Interviewer: The target is a DUF3240 domain-containing protein from Oxalobacteraceae: MSNDKKYDAMLTLAIPVSLEEDVLDFLLLRPAWAGGFSVVDAQGMGRGASLQSTMEKVQGRSRRKLVLIAGVQADLRGLLDELAGEIRNPDVAYWMAPLLDFGRLA

The starting minibinder is: SNLTAPEVFHVLKNDPNATKEEYRRFIADTERLLVEAKADAAAKGLSDRPFFWTPASTYRHLIKRGKKMLAAL

A model of the two together, with the target as the first chain:
Amino acid sequence: MSNDKKYDAMLTLAIPVSLEEDVLDFLLLRPAWAGGFSVVDAQGMGRGASLQSTMEKVQGRSRRKLVLIAGVQADLRGLLDELAGEIRNPDVAYWMAPLLDFGRLA
Amino acid sequence: SNLTAPEVFHVLKNDPNATKEEYRRFIADTERLLVEAKADAAAKGLSDRPFFWTPASTYRHLIKRGKKMLAAL
């Protein structure tokens, strides 16, 4: 999306792999708020983590996707509020951090 | 007036009367968009592995999703 918004925040979602399709579908409908994101494979550990496979249950590690979304802080907060309304799942964790700078090196 | 590929998929996914042929058409249309997006990225010298999703990444995702829905009908 070519616009002049300055991305000043990053929202990271830690989601169980079973929700990846739903979360991606959600983001792709909202390109004005979620114009750029990446998806990274990860594993979660600790109490309350959803353990989906026999191997996850044996190892005590859950398979996750991290969805890293750069954007304008207000847009990302709106995105998060809508996501919480559509995908009410306590296994989804998030954090938001300021971006000091954002761009393409070339 | 024209819906984007994600918007078309959203409409089909939520339409209880959506047909196999509508999904086949969506998949075919989105495959054409993928070819165009890959050619555009190549013309601009963009990597196949950018940090952010590209239009090609979006179309790959939607094709996979459309095929899953078609198979479930």
């Amino acid at each position: 999306m070519s616009n002049d918004k300055k991305y000043d925040a990053m929202l990271t979602l830690a989601i169980p792999v079973s929700l990846e399709e739903d979360v991606l579908d959600f983001l792709l409908l909202r390109p004005a708020w979620a114009g750029g994101f990446s998806v990274v494979d990860a594993q979660g550990m600790g109490r309350g983590a959803s353990l989906q496979s026999t191997m996850e249950k044996v190892q005590g590690r859950s398979r996750r996707k991290l969805v890293l979304i750069a954007g304008v802080q207000a847009d990302l907060r709106g995105l998060l509020d809508e996501l919480a309304g559509e995908i009410r799942n306590p296994d989804v964790a998030y954090w938001m951090a300021p971006l000091l700078d954002f761009g393409r090196l070339a | 007036s024209n819906l984007t590929a994600p918007e078309v998929f959203h409409v089909l996914k939520n339409d209880p009367n959506a047909t196999k042929e509508e999904y086949r058409r969506f998949i075919a249309d989105t495959e054409r968009l993928l070819v165009e997006a890959k050619a555009d990225a190549a013309a601009k010298g963009l990597s196949d592995r950018p940090f952010f999703w590209t239009p090609a990444s979006t179309y790959r995702h939607l094709i996979k999703r459309g095929k899953k829905m078609l198979a479930a009908l």

Designer: Every structure and outcome here is predicted, and none is measured.

Interviewer: True or false: mutating binder leucine 33 to lysine, proline 50 to glycine, phenylalanine 52 to tryptophan and serine 57 to aspartate would favor binding.

Designer: True, as predicted, and all four carry forward. Only loop position 52 consistently touches the target. Phenylalanine rests against target Gly36, Phe37 and Phe102, and the larger tryptophan also reaches Ser38 and Ala70. That coverage may explain the gain, though the other mutations could contribute.

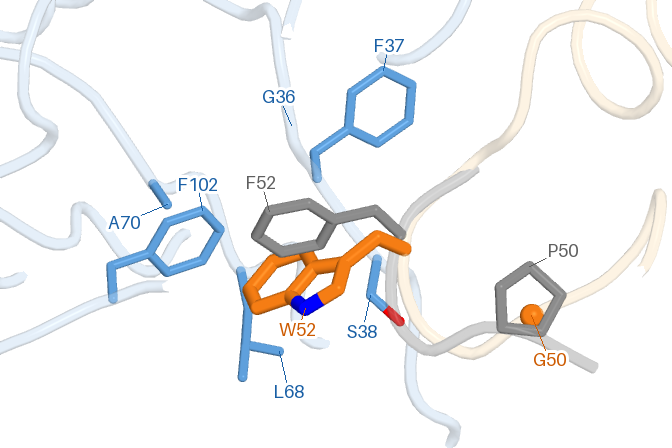
Phenylalanine 52 to tryptophan and proline 50 to glycine near target Phe37 and Phe102, with old side chains gray, new ones orange and target residues blue. Only one of the repeated predictions is pictured each time, with dashes for its possible hydrogen bonds; the description keeps to bonds found in a majority of the models.

Interviewer: How does a design with phenylalanine 9 to valine, lysine 13 to leucine, phenylalanine 51 to leucine and arginine 65 to alanine compare with the best so far?

Designer: Its predicted affinity falls far short, with no reliable placement on the target. Previously, binder Lys13 paired with target Asp25, and binder Arg65 with Glu21 and Asp25. Losing positive charge beside these acids is a plausible cause.

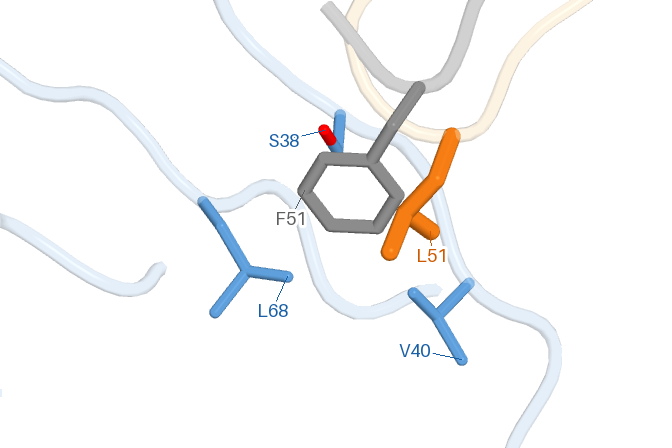
Phenylalanine 51 to leucine near target Ser38 and Val40.

Interviewer: Is arginine 65 to asparagine with lysine 68 to tyrosine worth pursuing?

Designer: No, it is predicted to bind worse. These helix 3 positions lose their salt bridges: asparagine only hydrogen-bonds to target Glu21, and tyrosine makes no lasting contact. Binder His61 also loses target Asp25 and Leu28. Neutral replacements seem less suited to this acidic patch.

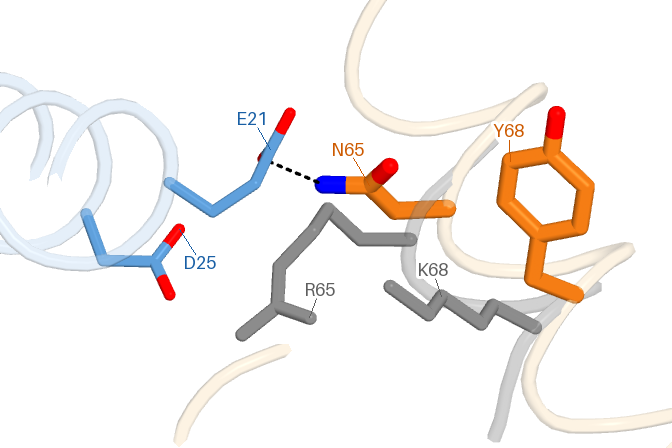
Arginine 65 to asparagine and lysine 68 to tyrosine near target Glu21 and Asp25.

Interviewer: Would you expect histidine 10 to leucine, phenylalanine 51 to threonine, tryptophan 52 to methionine and threonine 58 to glutamine to destabilise the complex?

Designer: Yes, it is likely destabilised. Positions 10 and 58 still touch target Leu29 and Leu28, respectively. Threonine keeps the backbone hydrogen bond to target Ser38 but loses phenylalanine's packing against Ser38 and Val40, and methionine covers less than tryptophan. The loop probably misses its broad rings.

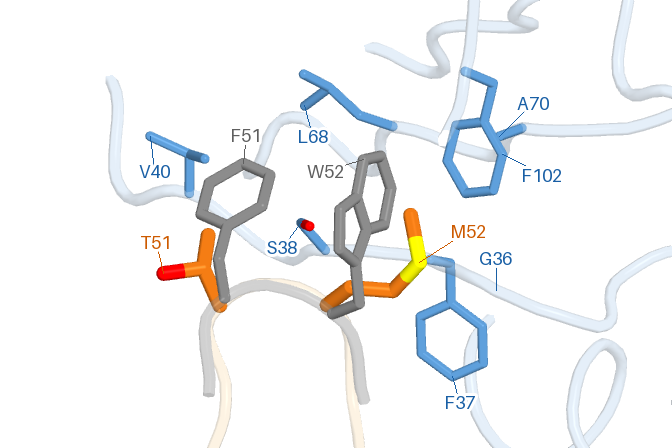
Tryptophan 52 to methionine and phenylalanine 51 to threonine near target Phe37, Ser38 and Val40.

Interviewer: True or false: leucine 46 to glutamate would favor binding.

Designer: True in the predictions, so it joins the best design so far. Neither side chain at this loop position keeps hold of the target, and the contacts don't explain the gain.

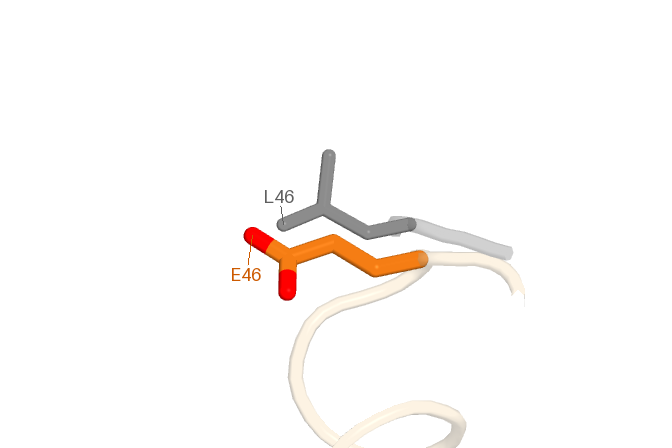
Leucine 46 to glutamate, with no target residue close enough to draw.

Interviewer: How does glutamate 7 to glutamine with aspartate 29 to glutamate compare in affinity?

Designer: It is predicted to match the best design so far closely, and neither mutation is kept. Position 7 in helix 1 only grazes target Leu29 either way, while binder position 29 in helix 2 stays out of the interface.

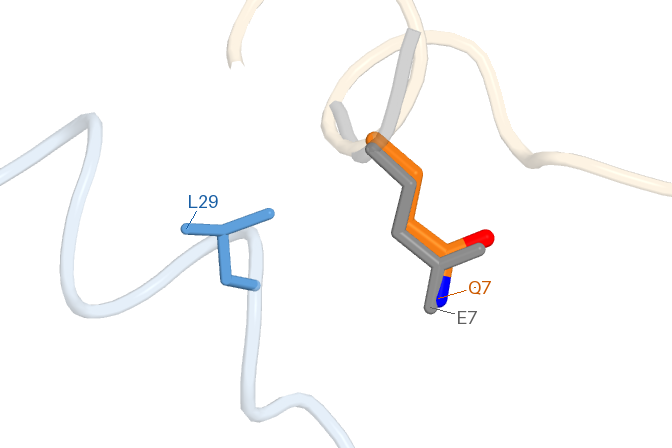
Glutamate 7 to glutamine near target Leu29.

Interviewer: Is arginine 49 to lysine with tryptophan 52 to phenylalanine worth pursuing?

Designer: No, modelled binding is worse. Position 49 has no stable contact either way. Phenylalanine gains target Ala70 but loses Met1 and Ser38, while binder His61 loses target Asp25 and Leu28. This again suggests a preference for tryptophan, without isolating it.

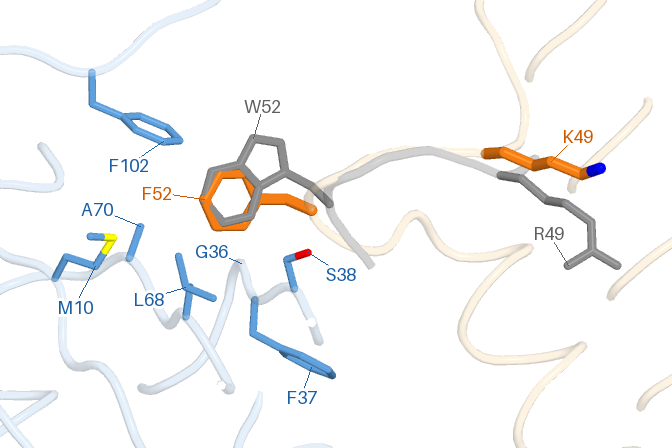
Tryptophan 52 to phenylalanine and arginine 49 to lysine near target Phe37, Ser38 and Phe102.

Interviewer: Would proline 6 to methionine with tryptophan 52 to methionine destabilise the complex?

Designer: Yes, it is likely much less stable. In helix 1, Met6 adds target Asp25 and Leu29 to proline's contact with Leu28. However, binder Met52 loses target Met1 and Ser38, and binder Trp53 and His61 both lose target Leu28. The lost aromatic packing may outweigh the additions.

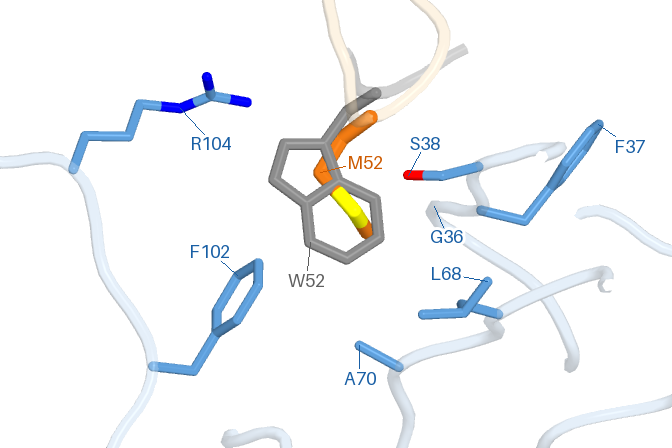
Tryptophan 52 to methionine near target Gly36, Phe37 and Phe102.

Interviewer: True or false: tryptophan 53 to leucine with arginine 65 to tyrosine would favor binding.

Designer: False; it is predicted to disfavor binding strongly, and no dependable bound arrangement emerges. Binder Trp53 lay against target Leu24, Leu28 and Phe37. Leucine may be too small to span that hydrophobic patch, and tyrosine cannot replace arginine's salt bridges.

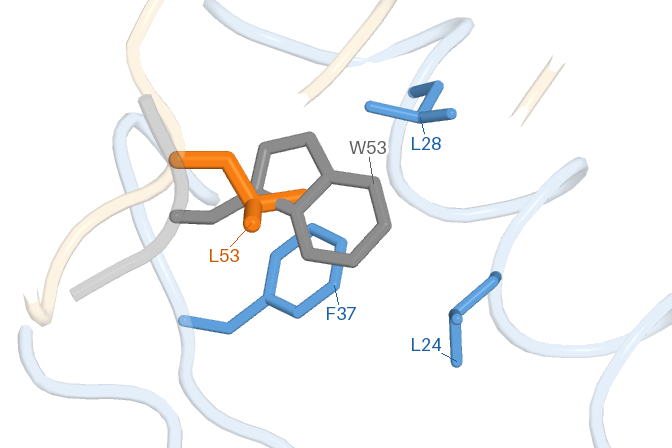
Tryptophan 53 to leucine near target Leu24, Leu28 and Phe37.

Interviewer: How does arginine 65 to proline alone compare with the best design so far?

Designer: Its computed affinity falls far short. The salt bridges to target Glu21 and Asp25 give way to a glancing contact with Glu21, and binder Lys68 loses its bridge too. Proline may also distort helix 3, so charge need not be the whole explanation.

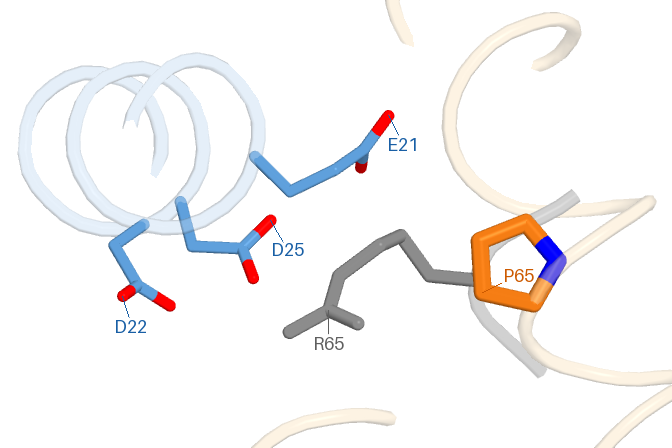
Arginine 65 to proline near target Glu21, Asp22 and Asp25.

Interviewer: Is combining proline 6 to isoleucine, tryptophan 53 to valine, histidine 61 to tryptophan and lysine 68 to valine worth pursuing?

Designer: No, it is expected to bind far worse. Binder Ile6 adds target Leu29, and binder Trp61 adds Glu20 and Glu21. But position 53 loses target Leu24 and Leu28, and position 68 its salt bridge to Glu21. Extra contact elsewhere apparently fails to compensate.

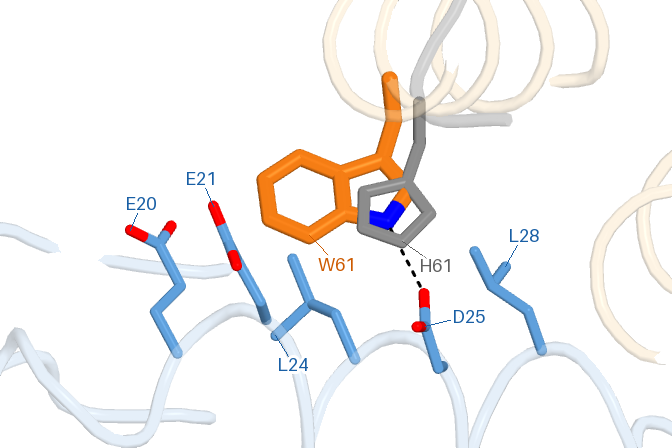
Histidine 61 to tryptophan near target Glu20, Glu21, Leu24, Asp25 and Leu28.

Interviewer: Would you expect threonine 30 to serine with lysine 44 to arginine to destabilise the complex?

Designer: No, it is likely stabilised, and both carry forward. Neither helix 2 position steadily engages the target before or after. Binder Glu7 now settles against target Leu29, so the benefit may be indirect, but the contacts don't show how.

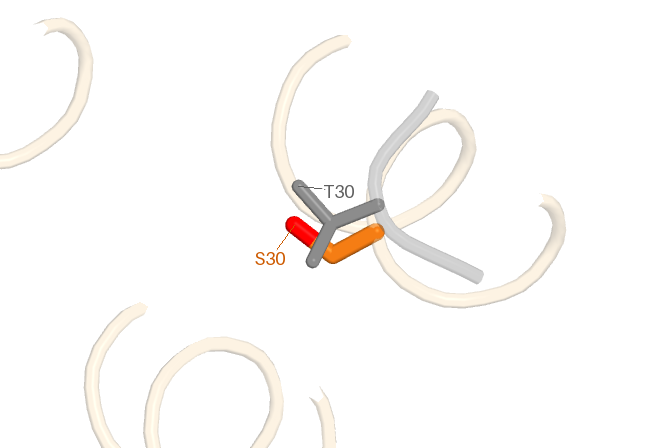
Threonine 30 to serine, with no target residue close enough to draw.

Interviewer: True or false: phenylalanine 9 to arginine, glutamate 46 to methionine, phenylalanine 51 to aspartate and arginine 65 to valine would favor binding.

Designer: False; predicted binding is far worse, and the binder's placement becomes uncertain. Aspartate seems a poor substitute for a ring against target Val40, and valine cannot form arginine's salt bridges to target Glu21 and Asp25. No single mutation can take the blame.

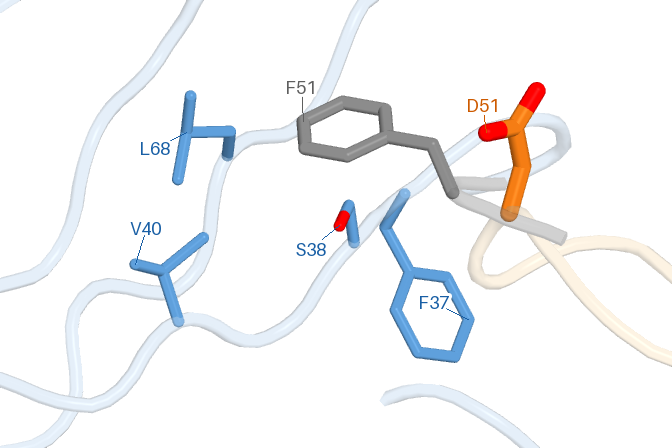
Phenylalanine 51 to aspartate, overlaid on the earlier design's pose, near target Ser38 and Val40.

Interviewer: How does phenylalanine 51 to asparagine with tryptophan 53 to leucine compare in affinity?

Designer: It is predicted to fall far below the best design so far. The backbone hydrogen bonds to target Ser38 and Phe37 survive, but position 51 loses its packing against Ser38 and Val40, and position 53 against Leu24 and Leu28. Backbone pairing appears to need support from large hydrophobic side chains.

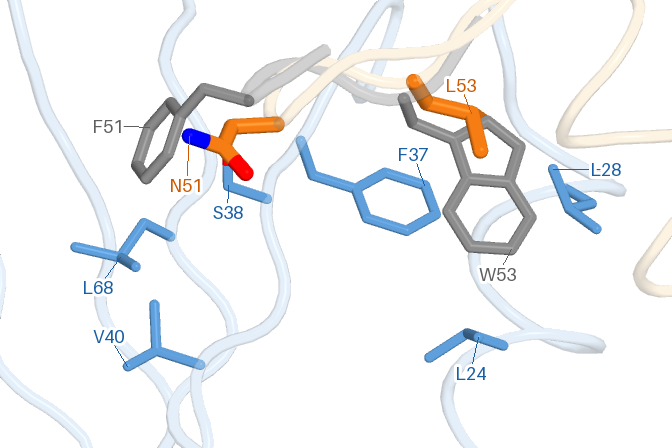
Tryptophan 53 to leucine and phenylalanine 51 to asparagine near target Leu24, Leu28 and Val40.

Interviewer: Is lysine 13 to glutamate worth pursuing alongside phenylalanine 51 to serine, tryptophan 52 to threonine and tryptophan 53 to methionine?

Designer: No, computed binding is far worse. Position 13 trades its salt bridge with target Asp25 for a probably repulsive like charge. The loop keeps its backbone hydrogen bonds, but without rings it no longer covers target Val40, Phe102, Leu24 or Leu28.

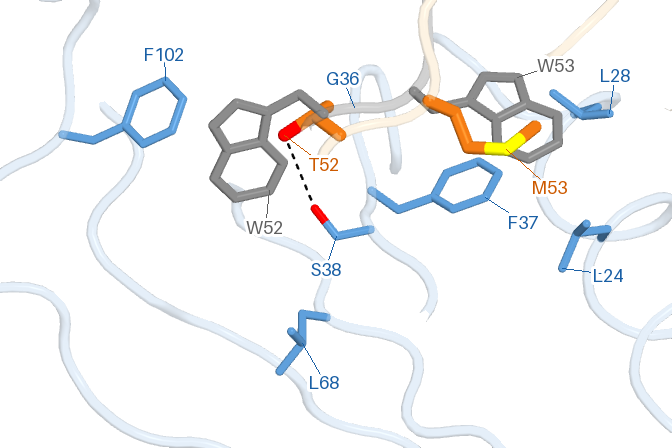
Tryptophan 52 to threonine and tryptophan 53 to methionine near target Leu28, Phe37 and Phe102.

Interviewer: Would glutamate 7 to tyrosine, phenylalanine 9 to glutamine, glutamate 46 to arginine and histidine 61 to arginine destabilise the complex?

Designer: Yes, likely severely, with no trustworthy bound structure. Binder Glu7 had touched target Leu29, while binder His61 sat against target Leu24 and Leu28 and hydrogen-bonded to Asp25. Arginine may fit that partly hydrophobic site poorly, though the other mutations could matter as much.

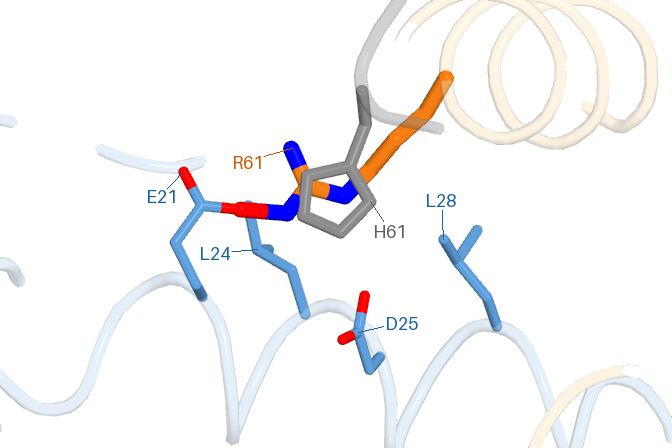
Histidine 61 to arginine near target Leu24, Asp25 and Leu28.

Interviewer: Which design is best overall?

Designer: The best design is: SNLTAPEVFHVLKNDPNATKEEYRRFIADSERKLVEAKADAAARGESDRGFWWTPADTYRHLIKRGKKMLAAL

It carries threonine 30 to serine, leucine 33 to lysine, lysine 44 to arginine, leucine 46 to glutamate, proline 50 to glycine, phenylalanine 52 to tryptophan and serine 57 to aspartate. Its interface is confidently modelled, and its predicted binding is far better than the starting design's.

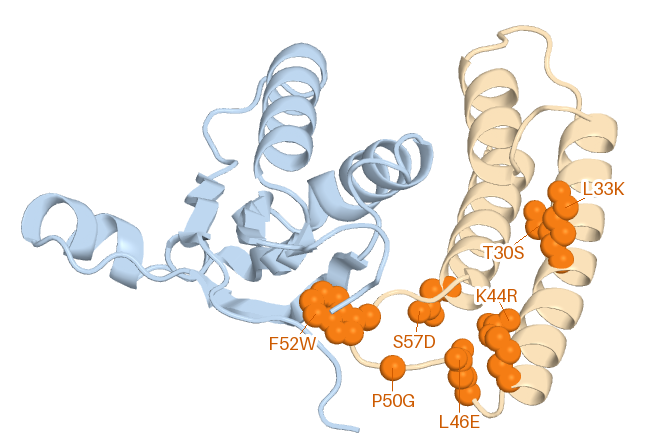
The whole final complex, with the target pale blue, the binder pale orange and side chains that differ from the start as orange spheres.

Interviewer: What does this target want from a binder?

Designer: The predictions favor an aromatic loop whose backbone pairs with the target strand at Phe37 and Ser38. Binder Phe51 covers target Val40, Trp52 spreads over target Gly36 to Ser38 and Phe102, and Trp53 reaches target Leu24 and Leu28.

They also favor positive side chains at binder positions 13, 65 and 68, facing target Glu21 and Asp25. Binder His61 combines ring packing with a hydrogen bond, while binder Pro6, Glu7, His10 and Thr58 surround target Leu28 and Leu29, with less clear side-chain preferences.

They disfavor shrinking the loop's aromatics, removing or reversing those positive charges, and placing proline at position 65. Most mutations come in groups, so these patterns are firmer than the contribution of any one residue.